Researcher: The target is a DinB family protein from Deinococcus: MFMSAATLVYSQSPIPEIALCMDTLFGPPPATLQLLLDDPAEHDFPCAERLLSGLTPQQAVTVPPGLSHSIAAILAHMHANVAFNLGLIGSADPLSFQPPENPWPSVSAEEWPHLAQAFLADLARLGQVGQDAQELARTLYPATADEPGWTVGYKLAASVAKHNAYHFGQIALIRQLIGA

The starting nanobody is: QVQLVESGGGSVQAGGSLRLSCAASGSTDYIYAMGWFRQAPGKEREGVAALTVGSGRTYYANSVKGRFTVSLDNAKNTVYLQMNSLKPEDTALYYCAARFWDGGGAFYARAYNYWGQGTQVTVSA

Predicted structure:
């Protein structure tokens, strides 16, 4: 029982949020998060490996008429995001970890096979993190009075799984357009 | 390469209004969100208002909610901060910023890739 602290708080009684920060956001459970990142059973749409298979380097780097990006440019953008999030969650100081300056790296035809393999490898590394309940629950960005906190699990769901699903849809549509 | 140019700062008496503008040029198609931050002398930089470009969703610091409005003219690549009912506590250097990536909340300054030079707002009692 510890009343002197309660008495001191009365001059700040409207609870100036000494204890009131916004909530911390959590992601889905490990099994669900892993499948949202990449689903080898291919419920609803192809897994990442299948979506990227069978493309020649030239097909990958060609910007279709009327579009702004090739499949390779879209994948490089997705990979920059995956690599950033891998580095961020492994960082000793996430608040100081800088996002990539160029969100749309250039990709040559010669680079396409390496890019595809690097994306799949880094996505698999995130999939391993996605199976670790303790790591997923870890606070990445603390809550403040003005901002919710983010756990690792929330960051991966919101910044990687959602982002990948959006761009996988673009890649799938471009494949249909070009007959691949 | 995005360039951000703020304008509209100045001095007003308490209770007055100002409208800040931030014109974005360069590779603006890649911008995910635009934000306004401020820094008063001797204080840490803090988020004020932000807007996601695609959805138009807005975010406000509690200290400005109901008084400030952020908006976007997408055709002009310009974000505005309408500041009403200004208080001396609003005195600060106001920065426009752009980010290319989701994550870290609306006011996580390190997620913002490009910054303007700032425009001074001074509110007299």
């Amino acid at each position: 029982m510890f009343m002197s602290a309660a008495t001191l708080v009365y001059s700040q009684s409207p609870i100036p949020e000494i204890a009131l920060c916004m909530d911390t956001l959590f992601g889905p459970p490990p099994a669900t998060l892993q499948l949202l990142l990449d689903d080898p059973a291919e419920h609803d749409f192809p897994c990442a490996e299948r979506l990227l298979s069978g493309l020649t380097p030239q097909q990958a780097v060609t910007v279709p008429p009327g579009l702004s990006h090739s499949i390779a440019a879209i994948l490089a953008h997705m990979h920059a995001n995956v690599a950033f999030n891998l580095g961020l969650i492994g960082s000793a100081d996430p608040l100081s970890f800088q996002p990539p300056e160029n969100p749309w790296p250039s990709v040559s035809a010669e680079e396409w096979p390496h890019l595809a393999q690097a994306f799949l490898a880094d996505l698999a590394r995130l999939g391993q993190v996605g199976q670790d309940a303790q790591e997923l629950a870890r606070t990445l960005y603390p809550a403040t009075a003005d901002e919710p906190g983010w756990t690792v699990g929330y960051k991966l769901a919101a910044s990687v799984a959602k982002h990948n699903a959006y761009h996988f849809g673009q890649i799938a549509l471009i494949r249909q357009l070009i007959g691949a | 390469q995005v360039q951000l140019v703020e304008s509209g700062g100045g001095s007003v008496q308490a209770g007055g209004s100002l409208r800040l503008s931030c014109a974005a040029s360069g590779s603006t198609d890649y911008i995910y969100a635009m934000g306004w931050f401020r820094q008063a002398p001797g204080k840490e930089r803090e988020g004020v208002a932000a807007l996601t470009v695609g959805s138009g969703r807005t975010y406000y610091a509690n200290s400005v909610k109901g008084r400030f409005t952020v908006s976007l003219d997408n055709a002009k690549n310009t974000v505005y901060l309408q500041m009403n009912s200004l208080k001396p506590e609003d005195t600060a250097l106001y920065y426009c910023a752009a980010r290319f990536w989701d994550g870290g909340g609306a006011f996580y300054a390190r997620a913002y890739n490009y910054w303007g030079q700032g425009t001074q707002v001074t509110v007299s009692a």

Modeller: All structures and binding outcomes here are computed predictions, not measurements.

Researcher: Numbering each chain sequentially, what does the binder edit A106L in CDR3 do?

Modeller: It ranks lower than the starting design, which remains the reference, our best design so far. The backbone of A106 hydrogen-bonds to target E147. With leucine, the binder cannot be placed reliably, which may mean that the site has little room for bulk.

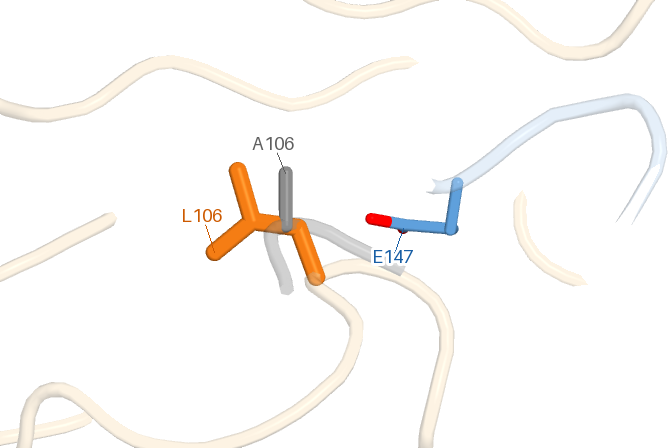
Binder edit A106L is shown with the old side chain in gray, the new one in orange and target E147 in blue. Here and below, any dashes link polar atoms that lie close in one sampled model; the text counts only contacts that most of the models share.

Researcher: What about F100L, also in CDR3?

Modeller: The modelled interface improves greatly, and this becomes the reference. Phenylalanine rests against target P103, while leucine touches both P103 and E101. Binder N113 also gains a hydrogen bond to the backbone of target P99. The smaller, branched side chain may let CDR3 settle better against this proline-rich loop.

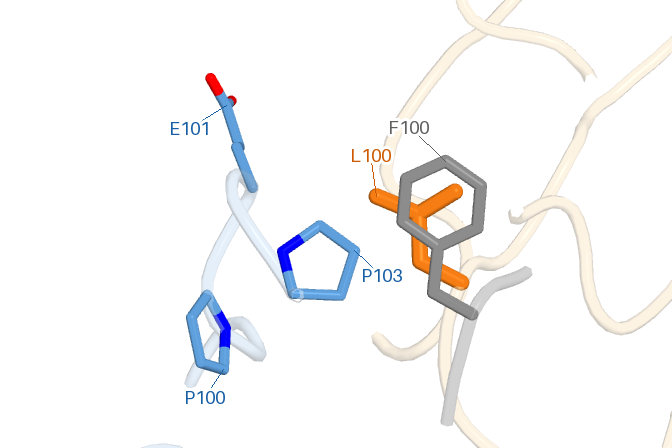
F100L is shown beside target P100, E101 and P103.

Researcher: With L100 carried forward, how does N113S in CDR3 fare?

Modeller: It is predicted to weaken binding sharply. Asparagine hydrogen-bonds to the target backbone at P99 and P100, whereas the shorter serine bonds to Q98. Binder L100 also loses target P103. New links appear, a hydrogen bond from the binder's G103 backbone to target Y141 and a salt bridge from binder R110 to target D93, but they apparently cannot replace the hold on the proline-rich loop. N113 stays.

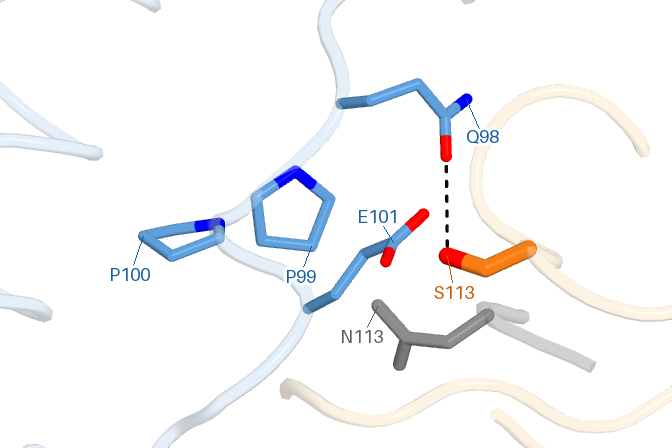
N113S appears with target Q98, P99, P100 and E101.

Researcher: And F107L, in the same binder loop?

Modeller: That ranks far lower, so the reference stands. F107 lies against target E147 and hydrogen-bonds to it through its own backbone. Leucine could in principle make that bond too, so the flat ring may be what holds the segment in position. The variant gives no dependable structure to check this against.

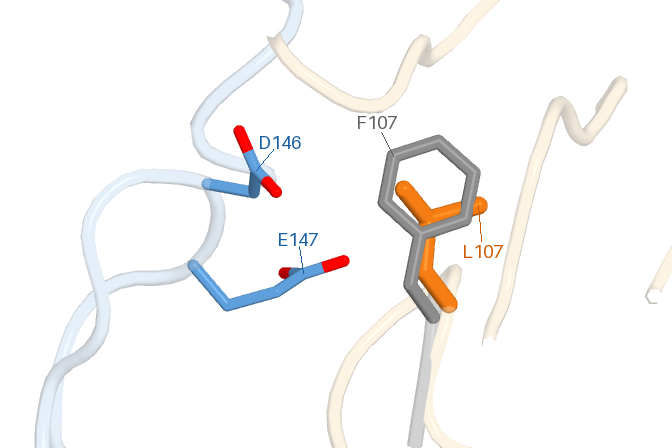
F107L is drawn near target D146 and E147.

Researcher: What happens with Y30E in CDR1?

Modeller: The modelled interface deteriorates badly, and the edit is dropped. Y30 sits against target P103 and W104, and with glutamate the binding arrangement becomes uncertain. A charged group that prefers water is probably a poor partner for those largely nonpolar rings.

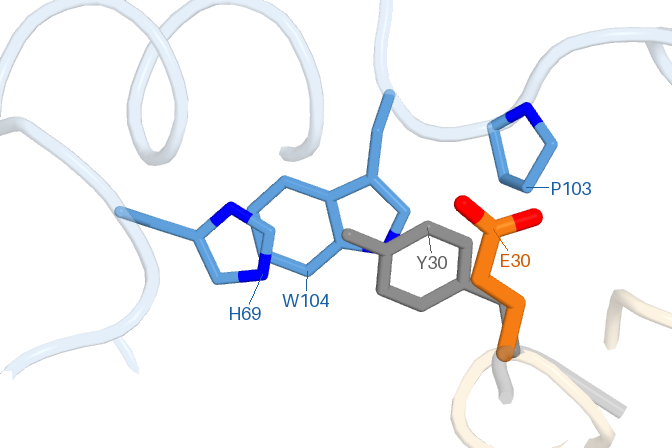
Y30E is shown with target H69, P103 and W104.

Researcher: How does the round with A106Y in CDR3 go?

Modeller: It ranks far below the reference, so alanine stays. The backbone hydrogen bond to target E147 survives, but binder N113 loses its bond to target P99. Since leucine also does poorly here, a large side chain may disturb how CDR3 sits, though the local contacts do not explain so large a drop.

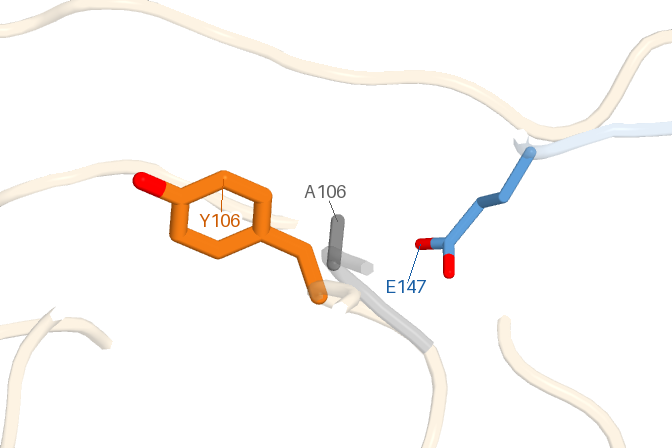
A106Y appears beside target E147.

Researcher: What does N113Y do?

Modeller: It is expected to weaken binding greatly and is not kept. No trustworthy placement of the binder emerges. Together with the serine result, this suggests that asparagine's amide has the length and geometry to reach the target backbone at P99 and P100, which neither a short hydroxyl side chain nor a bulky phenol reproduces.

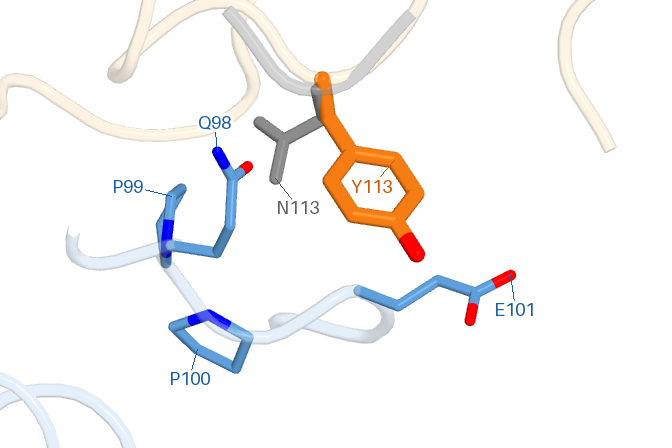
N113Y is drawn with target Q98, P99, P100 and E101.

Researcher: And Y108E in CDR3?

Modeller: The design ranks much lower, leaving the reference unchanged. Y108 leans on target Y141 and hydrogen-bonds to the target backbone at P142 and P148. The glutamate variant's contacts are uncertain, but a carboxylate cannot donate hydrogen bonds to backbone carbonyls, and burying its charge beside an aromatic ring is probably costly.

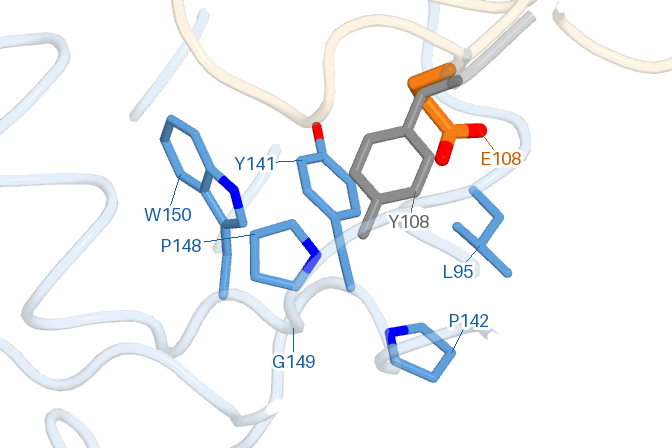
Y108E is shown among target residues including L95, Y141, P142 and P148.

Researcher: What comes of W101L in CDR3?

Modeller: Predicted binding weakens severely, so tryptophan is retained. W101 spans target H77, A80 and N81 on a helix and P99, P100 and P103 on a loop, and hydrogen-bonds to the P100 backbone. With leucine the complex is poorly defined. It is probably too small to bridge helix and loop, and its side chain has no hydrogen-bond donor.

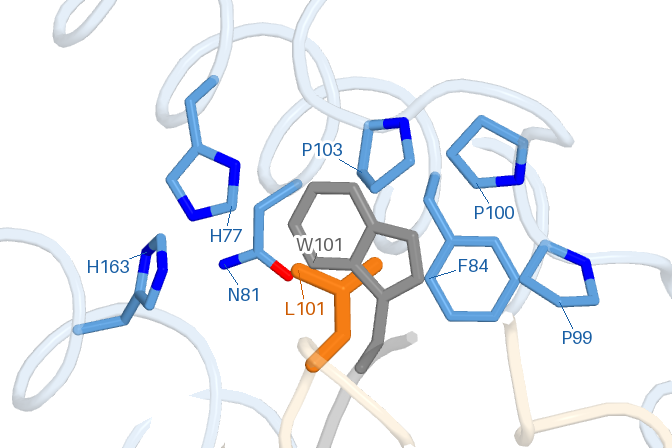
W101L appears among target residues including H77, N81, P99, P100 and P103.

Researcher: How about Y30M in CDR1?

Modeller: The modelled interface deteriorates, and Y30 stays. Methionine keeps the contact with target P103 but loses W104, and binder N113 loses its bond to target P99. The setback is milder than with glutamate, suggesting that a nonpolar chain does part of the job while an aromatic ring covers the patch more fully.

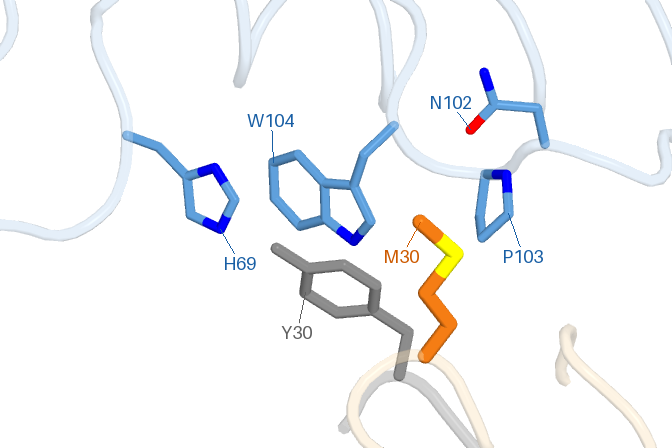
Y30M is drawn beside target H69, N102, P103 and W104.

Researcher: What is the outcome of Y108I in CDR3?

Modeller: It is predicted to strengthen binding substantially and becomes the reference. Isoleucine gives up tyrosine's hydrogen bonds to target P142 and P148, but keeps Y141 and adds L95. Given the glutamate result, a compact hydrophobic fit between those residues seems to matter more here than polar bonding.

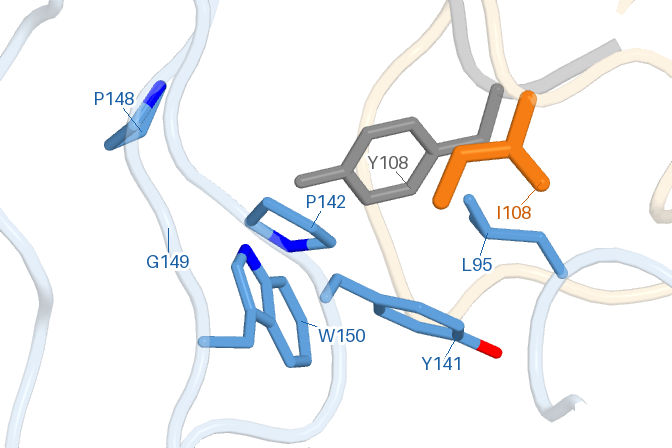
Y108I is shown among target residues including L95, Y141, P142 and P148.

Researcher: On top of F100L/Y108I, what does R110G in CDR3 do?

Modeller: It ranks higher and is carried forward. Arginine lies against target L95 and S96, whereas glycine makes a hydrogen bond with L95, backbone to backbone. Losing the side chain may let the chains approach more closely, or glycine's flexibility may allow the necessary geometry.

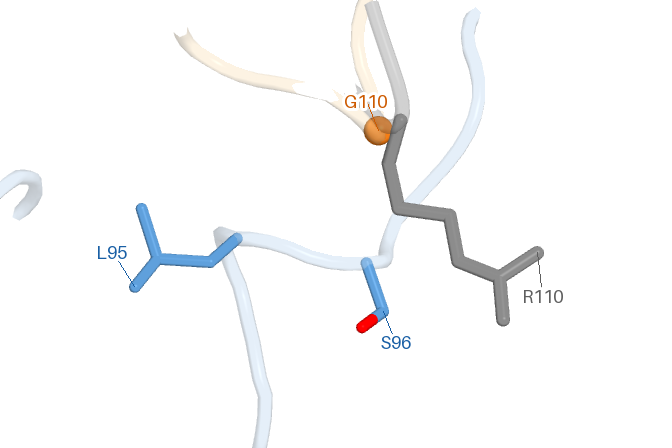
R110G appears next to target L95 and S96.

Researcher: And G110L, from that new reference?

Modeller: The modelled interface deteriorates markedly, so glycine remains. Leucine touches target S96, but the backbone bond to L95 disappears. Both arginine and leucine lack that bond, which supports the idea that close backbone approach is worth more here than side-chain contact.

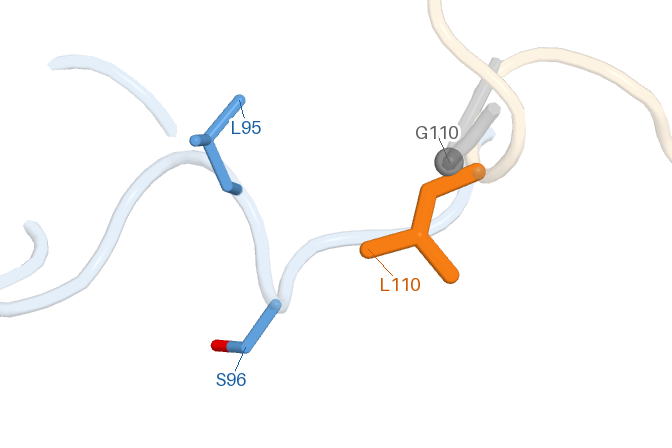
G110L is drawn with target L95 and S96.

Researcher: How does L100I in CDR3 compare?

Modeller: Predicted binding is essentially unchanged, and the reference keeps leucine. Isoleucine holds on to target P103 but loses E101, which binder Y114 now touches. That exchange may even things out, and either branched side chain seems to suit the site.

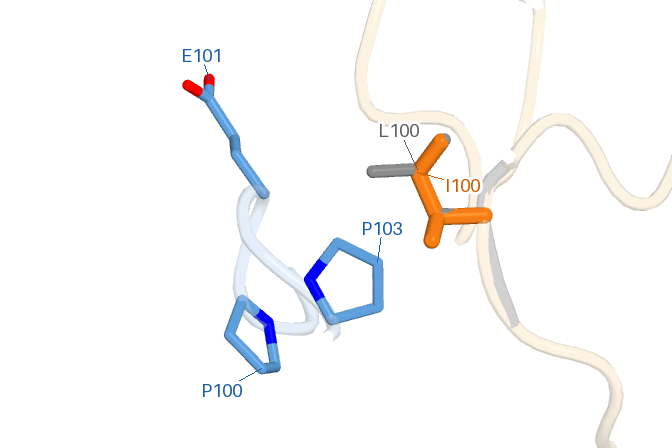
L100I is shown near target P100, E101 and P103.

Researcher: What about G105P in CDR3?

Modeller: It ranks about level with the reference and is not adopted. Glycine only grazes target E147 and W150. Proline sits against both, as well as Y141, and the backbone of binder G103 gains a hydrogen bond to target K155. The contacts do not explain why this brings no gain.

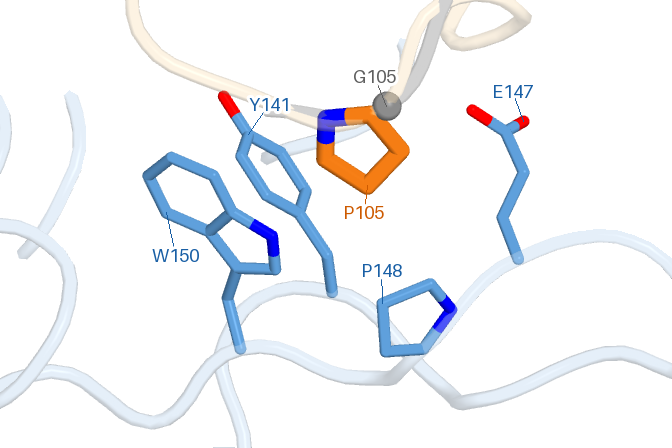
G105P appears with target Y141, E147, P148 and W150.

Researcher: Which design is best overall?

Modeller: The one carrying F100L/Y108I/R110G, which ranks far higher than the start and has a confidently predicted interface: QVQLVESGGGSVQAGGSLRLSCAASGSTDYIYAMGWFRQAPGKEREGVAALTVGSGRTYYANSVKGRFTVSLDNAKNTVYLQMNSLKPEDTALYYCAARLWDGGGAFIAGAYNYWGQGTQVTVSA

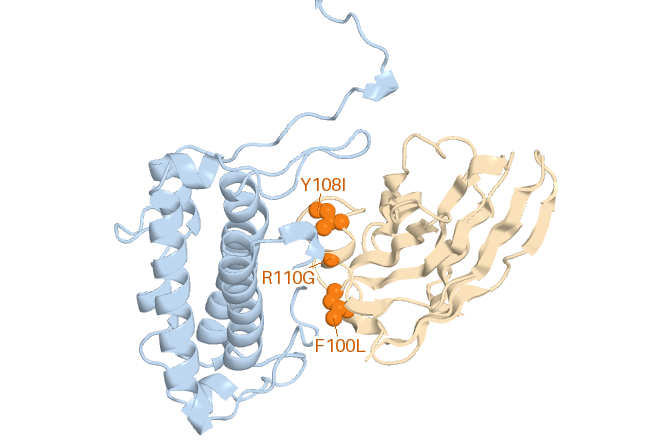
The final complex is shown with the target in pale blue, the binder in pale orange and the changes F100L/Y108I/R110G as orange spheres.

Researcher: So what does this target want from a binder?

Modeller: Around the target's proline-rich loop, the predictions favor tryptophan at binder position 101 to bridge to the helix, tyrosine at 30 against target P103 and W104, leucine or isoleucine at 100, and asparagine at 113 to bond to the target backbone.

Near target E147, they favor a small alanine at binder 106 and an aromatic phenylalanine at 107, both bonding through their backbones. Framework N62 adds hydrogen bonds to target A145 and D146, though no round tests it. Beside target L95, they favor hydrophobic isoleucine at binder 108, which also reaches target Y141, and glycine at 110 for backbone pairing.

They disfavor glutamate at binder 30 or 108, bulk at 106 or 110, leucine in place of the rings at 101 or 107, and serine or tyrosine at 113. Extra contacts alone do not ensure stronger predicted binding, and every retained edit makes a side chain smaller.